The starting design is a nanobody that sets all three CDR loops against a DUF1330 domain-containing protein.

Target sequence: MPAYVLVEVSVHDAQTYERYKQLAPPSLKAYGGRYLVKGGPTQALEGTWQPPRFVLLEFPSVELARAWWASPEYAAAKALRHESAHSIMLLVEGVPATTPVTEVGESPA

Starting nanobody: EVQLVESGGGLVQPGGSLRLSCAASGFTDFTDLMSWVRQAPGKGLEWVAVISGHGSYTDYVDSVKGRFTISRDNAKKSLYLQMNSLRAEDTAVYYCARLGRGYYGDPNAYDVRGQGTLVTVSS

A model of the two together, with the target as the first chain:
Amino acid sequence: MPAYVLVEVSVHDAQTYERYKQLAPPSLKAYGGRYLVKGGPTQALEGTWQPPRFVLLEFPSVELARAWWASPEYAAAKALRHESAHSIMLLVEGVPATTPVTEVGESPA
Amino acid sequence: EVQLVESGGGLVQPGGSLRLSCAASGFTDFTDLMSWVRQAPGKGLEWVAVISGHGSYTDYVDSVKGRFTISRDNAKKSLYLQMNSLRAEDTAVYYCARLGRGYYGDPNAYDVRGQGTLVTVSS
């Protein structure tokens, strides 16, 4: 099953966070990670949650996402993120690859 | 232009061994997540093994665990599959492949693969 990492980020040191943004992408590549949302604008449809910055990552599995987060390849970027921002990260398992997520009757928009 | 070329396939008896190689060209660096996938005669593509960009994470389909070993040499831009204790059900065309998007167990997730190398396991 694919996996997703949801990240809410509140940046308090913009210069250090810019260095983070340069180091993180190569670490994702090594573990098959990719950006689906990279700080794009958000609109609250219900509730009051409005993150200052939101990132959505996709990984080929929960195991690869966890391995990336704990990896030597990510370690320097991770330290810069901790120094420059407050963040919440949530790892979420996706639907099975053999089941279309857009089939009628599942969650039509 | 990125390219992948597999080699090392052949005819082997049950219980035998083969080592497959994959040569990559056109990559700036060779640190992508990589897989071996296979296609048995008349069947769909099956994921076999995956390796992270620097080799620290590997995983295998259950049917080959303990028998196959994936490895890489990034300085040579090469990927390998050591296949031991081969069985008739391992007969397939083997491809090395780069994951494009999605779950690595999904055959549609691969955006680059080679032409393949045939492995035949027969008495």

Residues are numbered sequentially along each chain, not by an antibody scheme. CDR1 lies against target Lys29, Tyr31 and Gly32, CDR2 reaches the target's helical Leu64 and Glu73, and CDR3 meets its strand residues Arg34 and Glu58 and the loop at Pro60. All structures and effects on binding described here are computed predictions, not laboratory measurements.

## Step 1: position 54

The CDR2 mutation p.His54Lys is predicted to be severely damaging. Histidine touches and hydrogen-bonds to target Glu73. Lysine might seem a natural partner for that acid, but the variant cannot be placed reliably, so contacts offer no explanation.

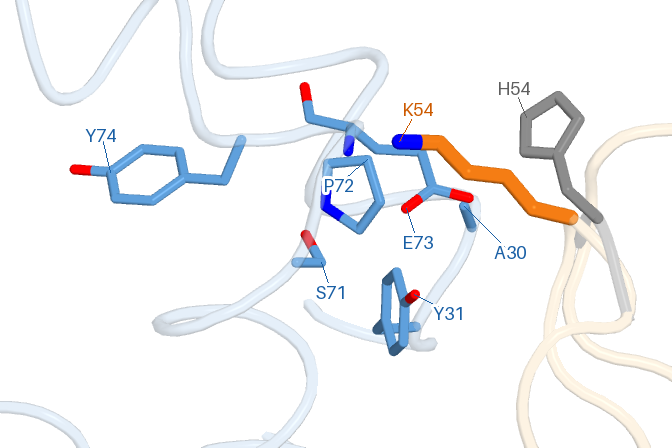
Here p.His54Lys is overlaid on the earlier pose, with the old side chain gray, the new one orange, and target residues, including Tyr31 and Glu73, blue. These views use one predicted model apiece and draw its polar contacts as dashes; the text goes by what most predictions agree on, which may be fewer bonds.

## Step 2: positions 32 and 101

Together, p.Asp32Trp and p.Arg101Gln leave predicted binding essentially unchanged, and neither is kept. Tryptophan rests against target Lys29, as aspartate does. In CDR3, glutamine replaces a like-charge encounter with target Arg34 by a hydrogen bond, but gives up the salt bridge to target Glu58. These effects may cancel.

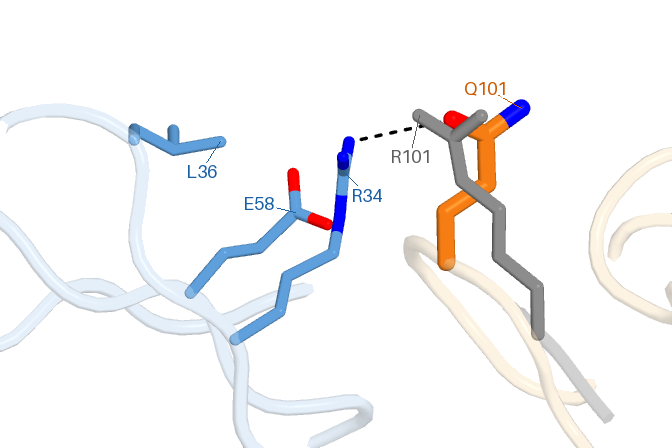
The p.Arg101Gln site is shown with target Arg34, Leu36 and Glu58.

## Step 3: position 102

With p.Gly102Thr, the design comes out far behind in the prediction. This CDR3 glycine only grazes target Glu58 and Pro60, yet the variant has no dependable pose. The loop may need glycine's small size or backbone freedom.

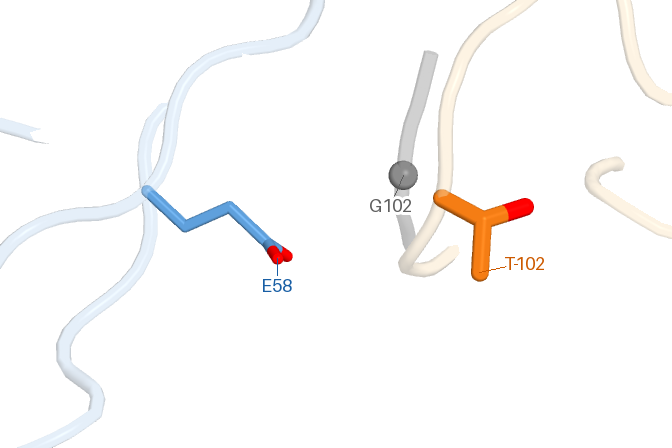
An overlay on the earlier pose places p.Gly102Thr beside target Glu58.

## Step 4: position 54

Predicted binding is reduced by p.His54Asp. Aspartate hydrogen-bonds to target Tyr31, and binder Tyr57 gains contact with target Ala67. However, histidine's hydrogen bond to target Glu73 gives way to neighboring negative charges, which probably outweighs those gains.

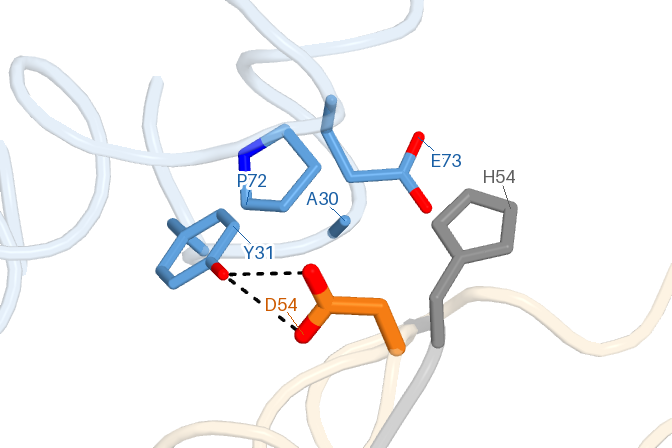
Target Ala30, Tyr31, Pro72 and Glu73 surround p.His54Asp.

## Step 5: position 104

The mutation p.Tyr104Ser is predicted to destabilize the complex greatly. The CDR3 tyrosine lies across target Pro60, Ser61 and Leu64, whereas the serine variant finds no trustworthy placement. Serine is presumably too small and polar to cover this largely nonpolar patch. The starting design remains the current lead.

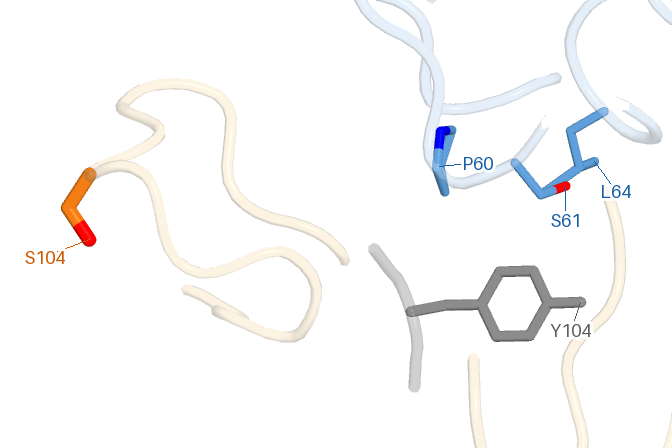
Superimposed on the earlier pose, p.Tyr104Ser appears with target Pro60, Ser61 and Leu64.

## Step 6: position 99

In CDR3, p.Leu99Tyr is predicted to be advantageous and joins the current lead. Leucine touches only target Pro60, while tyrosine also reaches target Gly32. Binder Tyr57 meanwhile picks up target Ala67. The broad ring plausibly helps by spanning two target loops, where glycine leaves backbone open to contact.

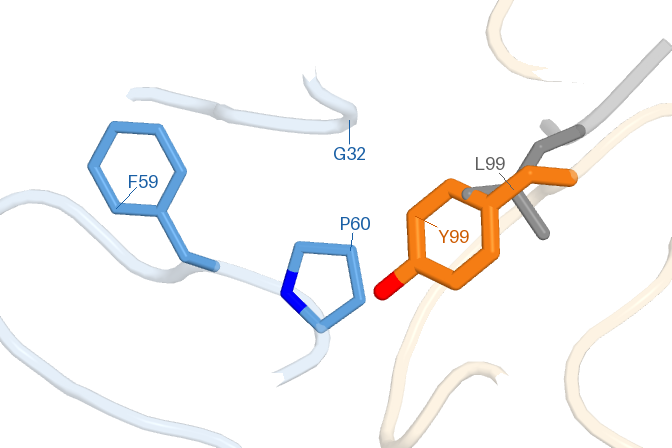
The p.Leu99Tyr site is drawn with target Gly32, Phe59 and Pro60.

## Step 7: position 29

The charge reversal p.Asp29Arg sharply reduces predicted binding. Aspartate in CDR1 forms a salt bridge with the target's helical Lys29, but arginine makes no lasting contact. Losing the complementary charge is the likely cause.

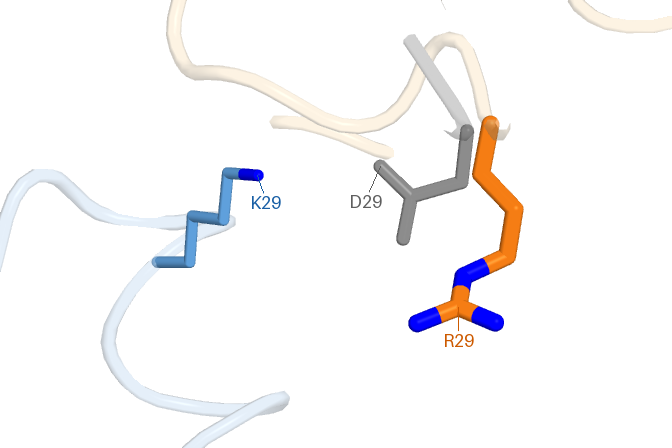
Binder mutation p.Asp29Arg is shown with target Lys29.

## Step 8: position 33

Introducing p.Leu33Arg puts the design far behind in the prediction. This CDR1 leucine nestles among target Tyr31, Gly32, Pro60 and Leu64, and with arginine the pose becomes uncertain. A long, charged side chain probably suits this hydrophobic hollow poorly.

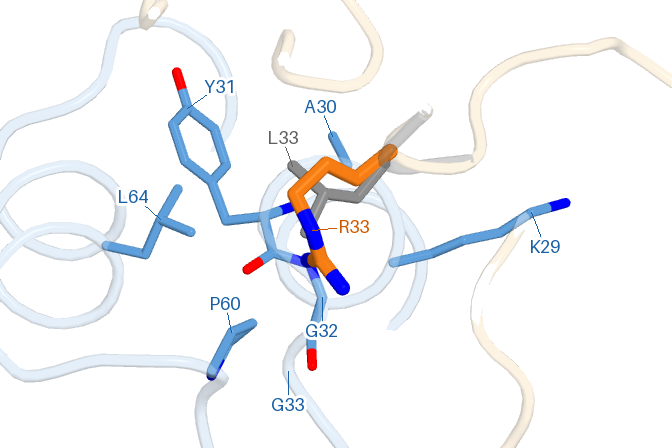
Laid onto the earlier pose, p.Leu33Arg appears among target Tyr31, Gly32, Pro60 and Leu64.

## Step 9: position 33

The mutation p.Leu33Tyr is predicted to be highly damaging. Again, no reliable arrangement replaces leucine's contacts in the hollow. Since tyrosine is uncharged, the result suggests that bulk or shape also matters here.

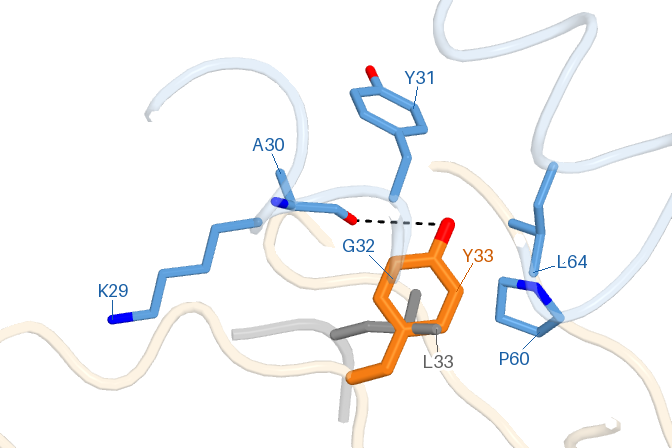
Target Tyr31, Gly32, Pro60 and Leu64 frame p.Leu33Tyr.

## Step 10: position 33

The isomeric swap p.Leu33Ile is predicted to be tolerated, with no clear gain, so leucine stays. Isoleucine retains target Tyr31, Gly32 and Leu64 and trades Pro60 for Ala30, while binder Tyr57 loses target Ala67. An aliphatic side chain of equal size apparently serves about equally well.

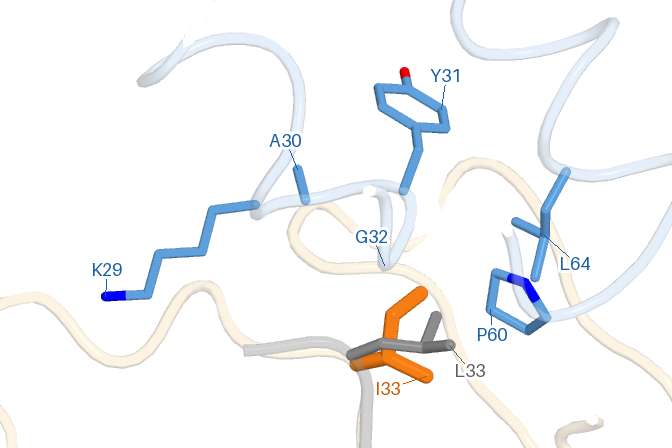
The p.Leu33Ile site appears with target Ala30, Tyr31, Gly32, Pro60 and Leu64.

## Step 11: positions 54 and 101

The pair p.His54Phe and p.Arg101Asn comes out about level in the prediction and is not carried forward. Phenylalanine preserves histidine's contact with target Glu73 and adds target Ala30. Asparagine still touches target Arg34, shedding both the like-charge pairing and the salt bridge to target Glu58. A ring may suffice at binder position 54, although the mutations could mask each other.

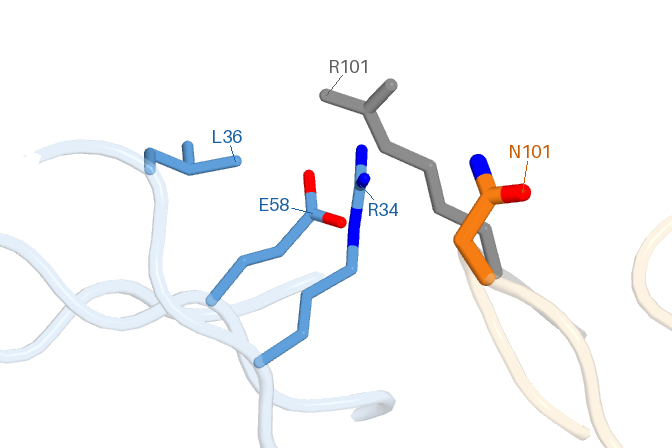
Target Arg34, Leu36 and Glu58 are drawn around p.Arg101Asn.

## Step 12: position 56

Predicted binding is improved by p.Ser56Arg, which enters the current lead. Serine in CDR2 hydrogen-bonds to target Tyr31. Arginine instead extends along the target's helical Pro72 and Glu73, forming a salt bridge with the latter that probably explains the gain. Elsewhere, binder Asp32 gains contact with target Lys29, and binder Arg101 loses its salt bridge to target Glu58.

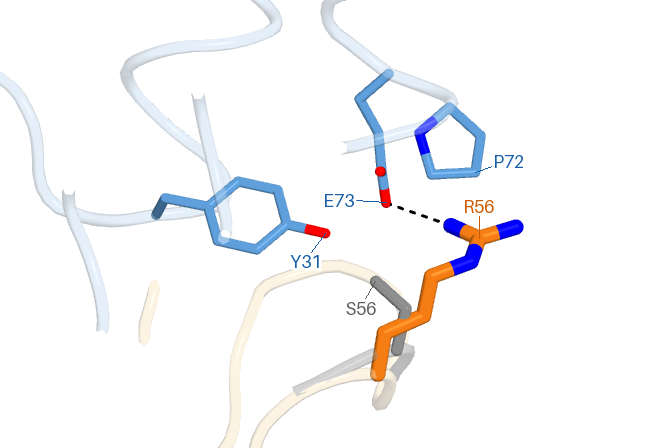
The p.Ser56Arg site is shown beside target Tyr31, Pro72 and Glu73.

## Step 13: positions 33 and 101

Combining p.Leu33Phe with p.Arg101Glu is predicted to destabilize the complex strongly. Phenylalanine touches the same target residues as leucine, and glutamate turns the like-charge pairing with target Arg34 into a salt bridge, so the contacts alone do not explain the loss. Crowding by the ring or repulsion from target Glu58 is possible, but neither mutation is tested alone.

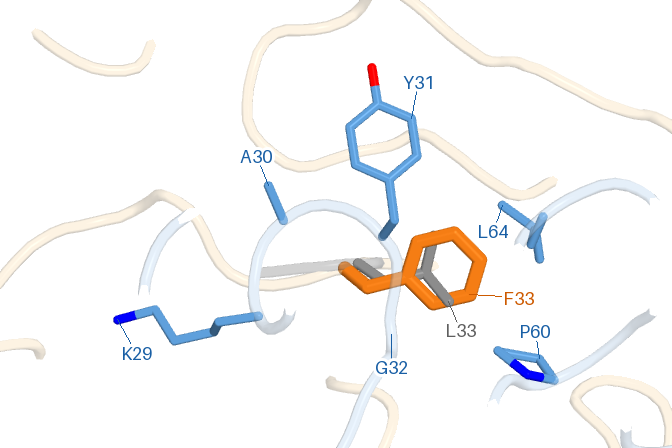
Here p.Leu33Phe sits among target Tyr31, Gly32, Pro60 and Leu64.

## Step 14: position 52

The CDR2 variant p.Ser52Met falls far behind in the prediction. Methionine keeps serine's contact with target Tyr31, and both it and binder His54 gain target Ala30. However, binder Leu33 loses target Gly32, Pro60 and Leu64, suggesting that the longer side chain levers CDR1 out of the hollow.

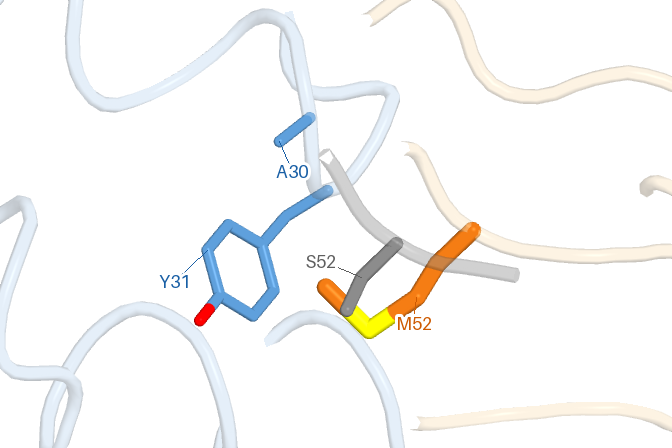
Target Ala30 and Tyr31 are shown next to p.Ser52Met.

## Step 15: positions 32 and 102

With p.Asp32His and p.Gly102Met, predicted binding is greatly reduced. Histidine maintains contact with target Lys29, to which binder Thr31 now hydrogen-bonds. Methionine loses glycine's backbone hydrogen bond to target Glu58 and finds no stable partner. Binder Leu33 and Tyr104 also lose target Pro60 and Ser61, respectively. Step 3 makes the glycine replacement the likelier cause, though this pair cannot establish it.

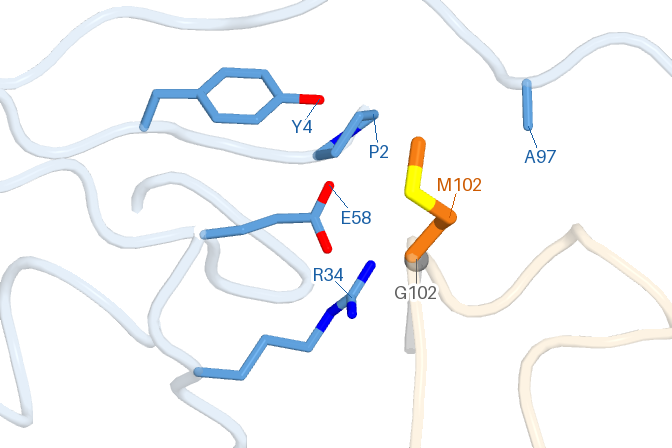
The p.Gly102Met site is drawn with target Pro2, Tyr4, Arg34, Glu58 and Ala97.

## Step 16: positions 33 and 101

The combination of p.Leu33Val and p.Arg101Thr comes out ahead in the prediction, and both are kept. Of leucine's target contacts, valine retains only Tyr31. Threonine removes the positive charge beside target Arg34 and hydrogen-bonds to both it and target Glu58. Binder Arg56 gains a hydrogen bond to target Tyr31, while binder Asp32 and Ser52 lose their packing against target Lys29 and Tyr31, respectively. A hydroxyl that both donates and accepts hydrogen bonds plausibly suits the oppositely charged pair, but the credit cannot be divided between the mutations.

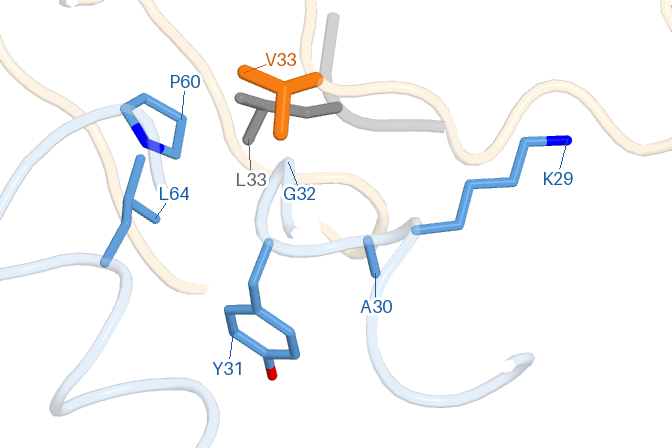
Here p.Leu33Val is shown with target Tyr31, Gly32, Pro60 and Leu64.

## What the target wants

The best design carries p.Leu33Val, p.Ser56Arg, p.Leu99Tyr and p.Arg101Thr. It comes out far ahead of the start in the prediction, with a confidently modelled interface.

Final nanobody: EVQLVESGGGLVQPGGSLRLSCAASGFTDFTDVMSWVRQAPGKGLEWVAVISGHGRYTDYVDSVKGRFTISRDNAKKSLYLQMNSLRAEDTAVYYCARYGTGYYGDPNAYDVRGQGTLVTVSS

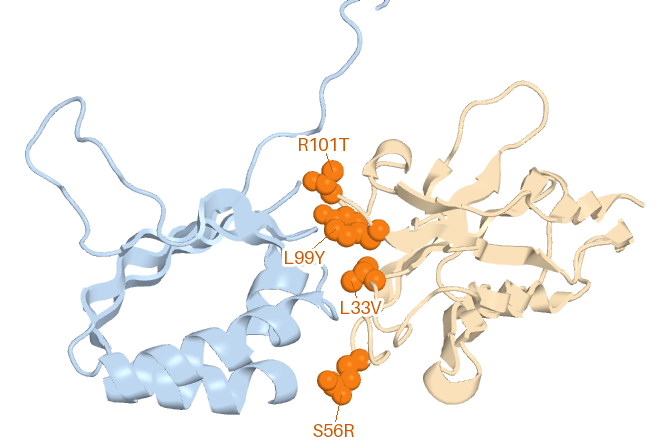
The whole final complex shows the target in pale blue and the binder in pale orange, with side chains that differ from the start as orange spheres.

The predictions favor aromatic cover around target Pro60, supplied by binder Tyr99 and Tyr104. They also favor complementary charges against the target's helices, with binder Asp29 facing target Lys29 and binder Arg56 facing target Glu73. Beside target Arg34 and Glu58, neutral polar side chains are accommodated at binder position 101, with threonine in the best combination, although each is tested only alongside another mutation.

Elsewhere on the binder, the predictions favor a modest aliphatic residue at 33, a small serine at 52, histidine or perhaps another ring at 54, and glycine at 102. They argue against arginine or aromatic bulk at 33, methionine at 52, and lysine or aspartate at 54, as well as reversing the charge at 29, enlarging Gly102 or stripping the ring from Tyr104.